Client: The target is a HEPN domain-containing protein, or possibly one domain of it: MRPLRNFEEFIKEGIVKKQRADPSRAASLIEEAEKRKAFLKKIHDKIGVNNENANYFVEAAYDVFMELIRAKLFMSGFNISGLSAHEAEISYLRKLDFSESEVRFANDLRYFRNGIKYYGKGLDAEFANKALDFLDVTYPKLKKILKINPKKIE

The starting minibinder is: GLLEEMEKLLKMLEEFKKEIEEFIEKNKGKPSAEKAKKLLEFLEELIEATKEFIKERKEKGGDEYKIQYRLNDYQDAYLNMRDFFEEVVNQ

This is the structural model for those sequences.
Amino acid sequence: MRPLRNFEEFIKEGIVKKQRADPSRAASLIEEAEKRKAFLKKIHDKIGVNNENANYFVEAAYDVFMELIRAKLFMSGFNISGLSAHEAEISYLRKLDFSESEVRFANDLRYFRNGIKYYGKGLDAEFANKALDFLDVTYPKLKKILKINPKKIE
Amino acid sequence: GLLEEMEKLLKMLEEFKKEIEEFIEKNKGKPSAEKAKKLLEFLEELIEATKEFIKERKEKGGDEYKIQYRLNDYQDAYLNMRDFFEEVVNQ
Repeated sequence: MRPLRNFEEFIKEGIVKKQRADPSRAASLIEEAEKRKAFLKKIHDKIGVNNENANYFVEAAYDVFMELIRAKLFMSGFNISGLSAHEAEISYLRKLDFSESEVRFANDLRYFRNGIKYYGKGLDAEFANKALDFLDVTYPKLKKILKINPKKIE
Repeated sequence: GLLEEMEKLLKMLEEFKKEIEEFIEKNKGKPSAEKAKKLLEFLEELIEATKEFIKERKEKGGDEYKIQYRLNDYQDAYLNMRDFFEEVVNQ
């Protein structure tokens, strides 16, 4: 797997552009993430994780996690678009004081999620449980970041 | 706009398909060609999904942020397929 580039490299390439902060869009994404996480918990409690449903849990965990990252990007006034947009979104974690191991695991989730869909590889329950644990650990951290750091320029 | 970016992705996917097909032809009988054939199946699915996405955008419109997210997801799949193919070629 290729090393994850730094956020600044994506700015140079025009993938990341500065824009006016959009707190309304951020609030909408946060609300969606809360609903998705609650539904994910219901499904997990009801049927558990196994090798047959591992793909759903990996994709769901990634999607919930990334929705909060996008919310933070909107609050911070960044627009990310183009071919490498997902990679750039993951690189933004370094700006939020995530550890390198957390950043690498988030990038692994991005990669495995796509591999599930397009390479025919099945993920097992063990990896799905790791993805759910990652979400449980990082979700409160992201909520704290989203509440503590509103943009103020007066 | 978004439609232009979607059509650009489709062009890159079709060019990638040709690249894979040439590799398979040159490497008949090798394990790497079999891996490339499986990749080609998934790429053809992504090509068809992208064509349908373009058609839907032209006919219906929709939430720009959701359309952008879906486009970004297909773009990421393309990049990961290219990484896989590079591994196959360089083995």

Consultant: All the structures and changes in binding we discuss are computed, not measured.

Client: Could Y69E cost the binder some of its grip on the target?

Consultant: Yes, the predicted grip loosens greatly. Y69, on the binder's third helix, hydrogen-bonds to target D63 and lies against R70 and H86. Glutamate gives up the ring and may put a negative charge near that aspartate, though the variant has no reliable pose to confirm this. The starting design remains the baseline, our best so far.

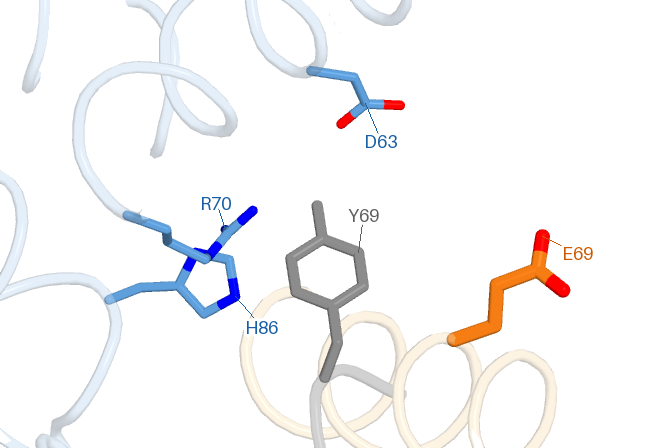
Y69E laid onto the starting pose near target D63, R70 and H86, with the old side chain gray, the new one orange and target residues blue. Dashes in these pictures mark polar contacts in a single prediction; only those that persist from model to model count as bonds in the text.

Client: Is Y65A+D76E+N80L deleterious to binding?

Consultant: Yes, it is predicted to be deleterious. In the baseline, Y65 rests on target R25 and F74, D76 forms a salt bridge with target R110, and N80 touches target Y111. Losing a ring, lengthening an acid or removing an amide could each matter, but the new contacts are uncertain.

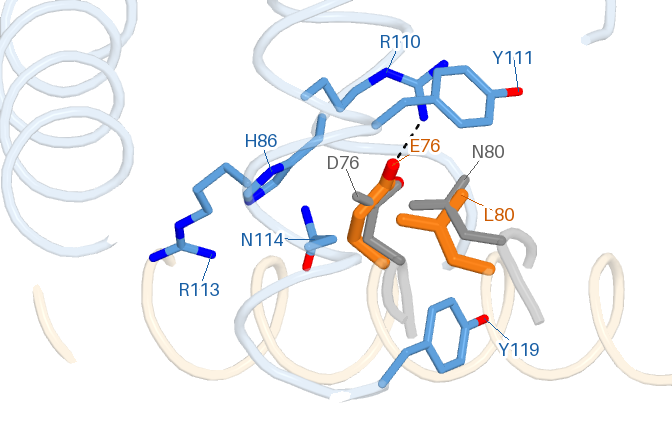
D76E and N80L with target H86, R110, Y111 and N114.

Client: Is binding preserved in the M12R variant?

Consultant: Yes, essentially preserved in the prediction. Methionine and arginine alike only graze target L83 from the first helix, which probably explains the tolerance. Binder Q68 picks up target S81, but with no clear benefit, so M12 stays.

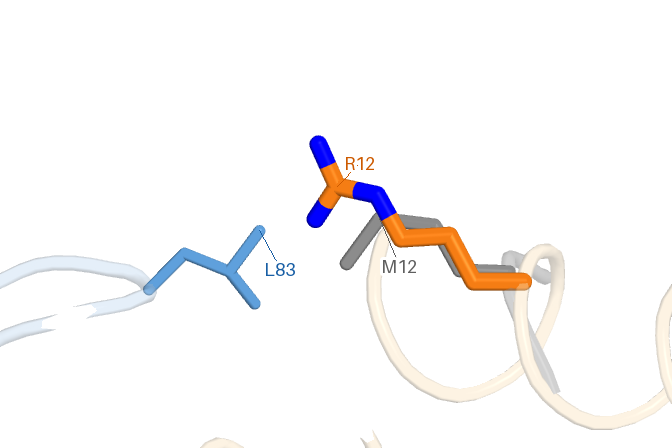
M12R beside target L83.

Client: Could D63A+Y65K+Q75E weaken the grip?

Consultant: Yes, the modelled grip loosens, and the pose is uncertain. Binder D63, in a loop, loses the charge that pairs with target R25, while lysine replaces a ring lying on that same arginine. Q75E adds an acid where glutamine meets the target's hydrophobic L83. Any of these might be responsible.

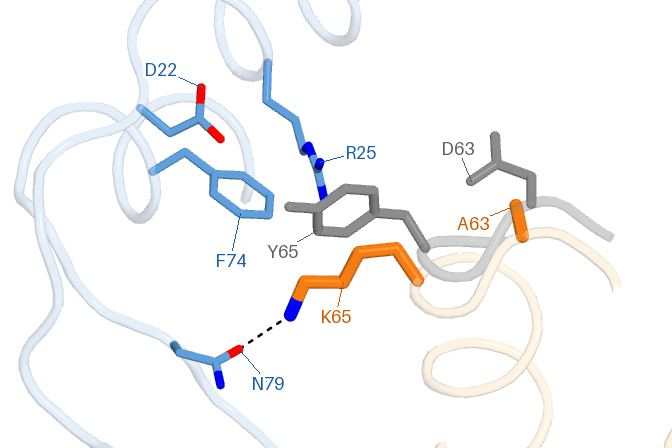
D63A and Y65K near target R25 and F74.

Client: Is L46F+K66F+N72D deleterious?

Consultant: Yes, by prediction it is. In the baseline, second-helix L46 contacts target Y118, K66 brushes target E32, and N72 sits against target A85. Two bulky rings and an acid arrive together, and without a dependable pose I cannot separate their effects.

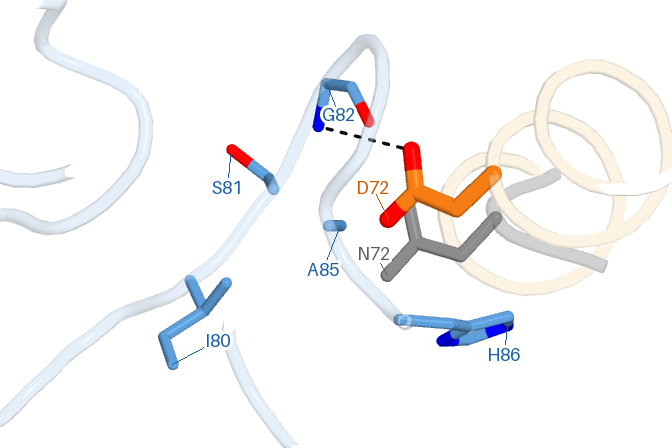
N72D near target G82, A85 and H86.

Client: Does binding survive M81I?

Consultant: It is preserved and greatly improved in the prediction, making this the new baseline. M81, on the third helix, packs against target Y118 and Y119, with a backbone hydrogen bond to the latter. Isoleucine merely brushes target I116, but the pose shifts. Binder F42 trades those tyrosines for I116, M12 settles onto target L83, and K35 reaches target Y119. The shorter, branched side chain seems to help by allowing a different fit.

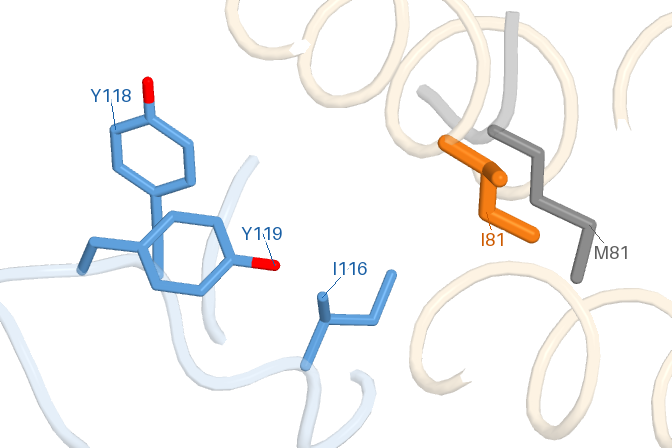
M81I with target I116, Y118 and Y119.

Client: Could Y65E+D73W+E87I cost some grip?

Consultant: Yes, the computed grip loosens sharply, leaving no trustworthy pose. Besides removing the Y65 ring, this takes away the acid at binder 73 that bonds to target H86 and R113, and the one at 87 that bonds to the backbone of target M1. The damage may be shared.

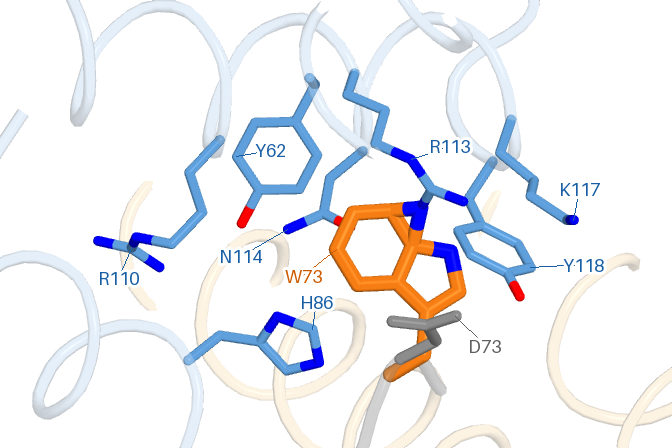
D73W among target H86, R110 and R113.

Client: Is N72D deleterious on its own?

Consultant: Yes, it is expected to be. Aspartate keeps the contact with target A85 and even adds a hydrogen bond to the backbone of target G82, while binder M12 leaves target L83. These contacts do not clearly explain the decline.

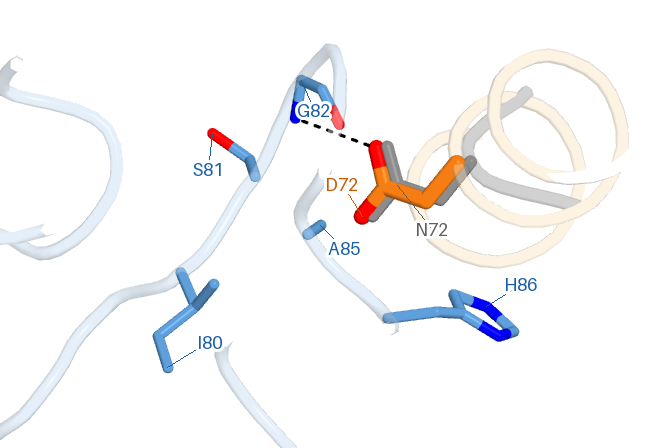
N72D with target I80, G82 and A85.

Client: Is binding preserved with I81L?

Consultant: No, predicted binding is reduced. Leucine regains methionine's contacts with target Y118 and Y119, and the pose shifts again. Binder F42 leaves target I116, and N80 loses a hydrogen bond to the backbone of target R110. Both methionine and leucine fare worse than isoleucine, suggesting that branching close to the backbone matters here.

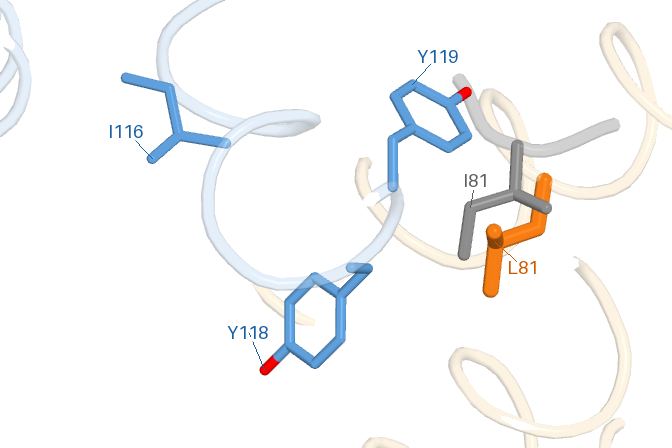
I81L with target I116, Y118 and Y119.

Client: Could A77R+Y78F+N80I loosen the grip?

Consultant: No, the predicted grip tightens, and all three third-helix substitutions join the baseline. Where alanine hardly reaches target N114, R77 forms a salt bridge with target E59 and lies along target R113 despite their like charges. Binder I80 gives up asparagine's hydrogen bonds to target R110 and packs against R110 and Y111. Position 78 skims target L83 with either ring. The new charge pair and nonpolar packing are plausible contributors, but neither is tested alone.

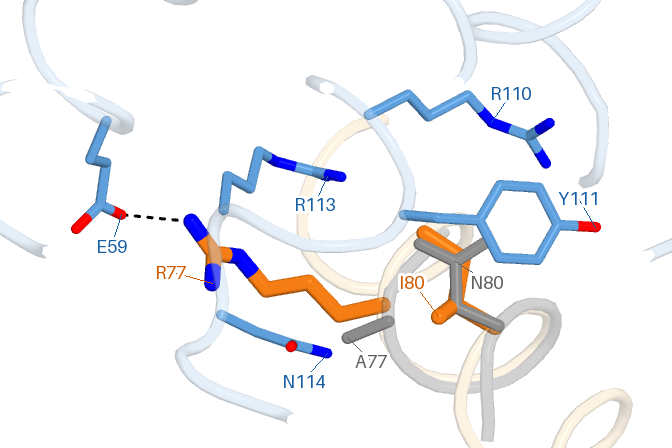
A77R and N80I with target E59, R110, Y111 and R113.

Client: Is Q68R+D73N+E87R deleterious?

Consultant: Yes, the prediction is unfavorable. R68 loses glutamine's contact with target S81. N73 hydrogen-bonds to target H86 and R113 but cannot form aspartate's salt bridge. R87 still touches target Y118 but drops the hydrogen bonds to it and to M1. Binder R77 also parts from target E59. A more positive binder probably suits this arginine-rich surface poorly.

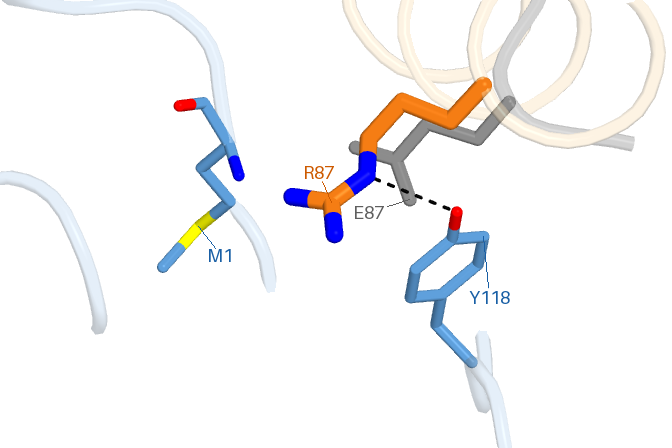
E87R beside target M1 and Y118.

Client: Does N72T+D73A+Q75F preserve binding?

Consultant: No, computed binding falls steeply. In the baseline, N72 hydrogen-bonds to the backbone of target I80, D73 pairs with target R113, and Q75 lies on target L83. Alanine cannot keep that pairing, and threonine or phenylalanine may fit badly, but the variant cannot be placed reliably.

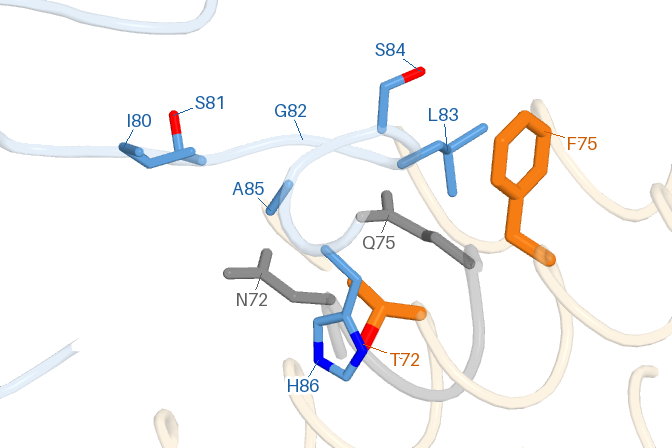
N72T and Q75F near target I80, L83 and A85.

Client: Could N72D cost grip on the current baseline?

Consultant: Yes, the modelled grip loosens. Aspartate stays against target A85 but loses the hydrogen bond to the backbone of target I80 and sits near the target's acidic E89. With declines on two baselines, a neutral amide appears to suit this spot better than an acid.

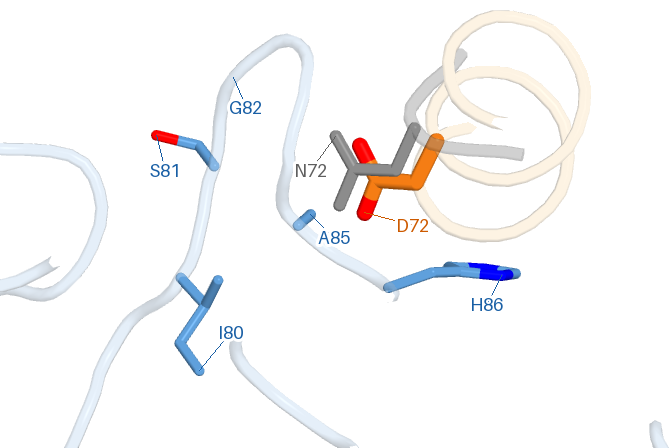
N72D alongside target I80, A85 and H86.

Client: Is K35V+Q75Y+D76L deleterious?

Consultant: Yes, severely so in the prediction, with no settled pose. K35 has no stable target contact in the baseline, and Q75Y puts a larger group by target L83. D76L removes salt bridges to both target R110 and R113, making it the likeliest cause, though that is an inference.

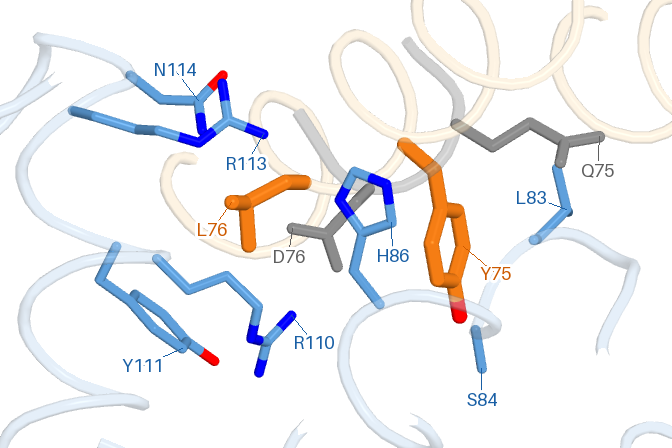
Q75Y and D76L near target L83, R110 and R113.

Client: Is binding preserved in R77F+F78Y+I80F?

Consultant: No, predicted binding is greatly reduced. F77 loses the salt bridge to target E59 and only grazes N114. F80 contacts target N114 in place of R110 and Y111, while the restored Y78 rests on target L83. The rings at 77 and 80 may be poor replacements for a charge and a compact branch, but their effects are not isolated.

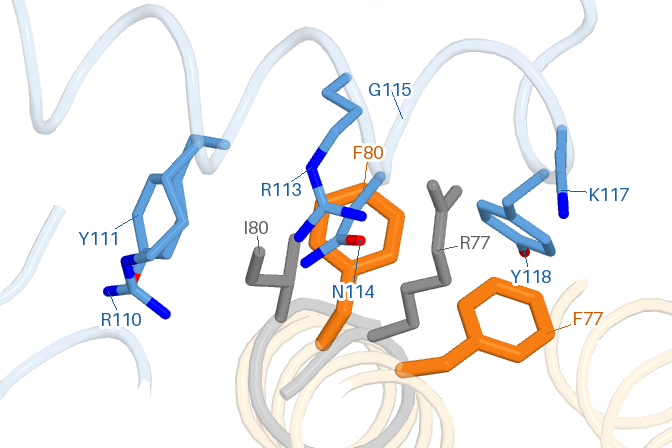
R77F and I80F with target R110, Y111, R113 and N114.

Client: Which design is best overall?

Consultant: The one carrying A77R+Y78F+N80I+M81I, predicted to bind far better than the start: GLLEEMEKLLKMLEEFKKEIEEFIEKNKGKPSAEKAKKLLEFLEELIEATKEFIKERKEKGGDEYKIQYRLNDYQDRFLIIRDFFEEVVNQ

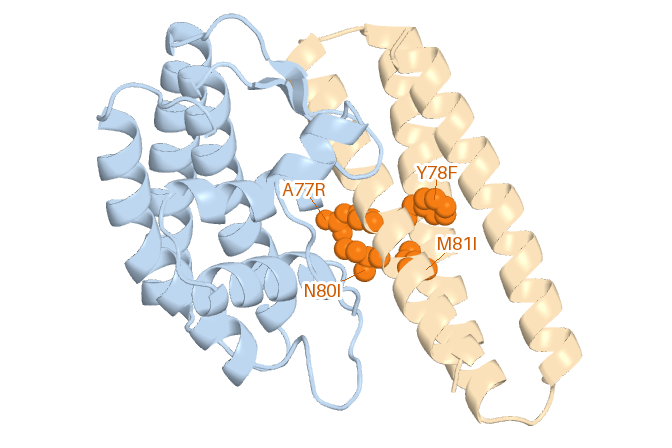
The final complex, with the target pale blue, the binder pale orange and side chains that differ from the start as orange spheres.

Client: What does this target want from a binder?

Consultant: The predictions favor an interface carried by the third helix, with acids facing the target's arginines: binder D63 to R25, D73 and D76 to R113 and R110, and D83 and E86 to R2. Binder R77 answers the target's acidic E59. Aromatic Y65 and Y69 cover target F74, binder I80 lies on target R110 and Y111, and binder F42 and F84 meet target I116.

Single substitutions give the firmest guidance: isoleucine over methionine or leucine at 81, asparagine over aspartate at 72, and tyrosine over glutamate at 69. Combined substitutions argue more tentatively against removing the acids at 63, 73, 76 and 87, losing the ring at 65, or adding rings at 75, 77 and 80.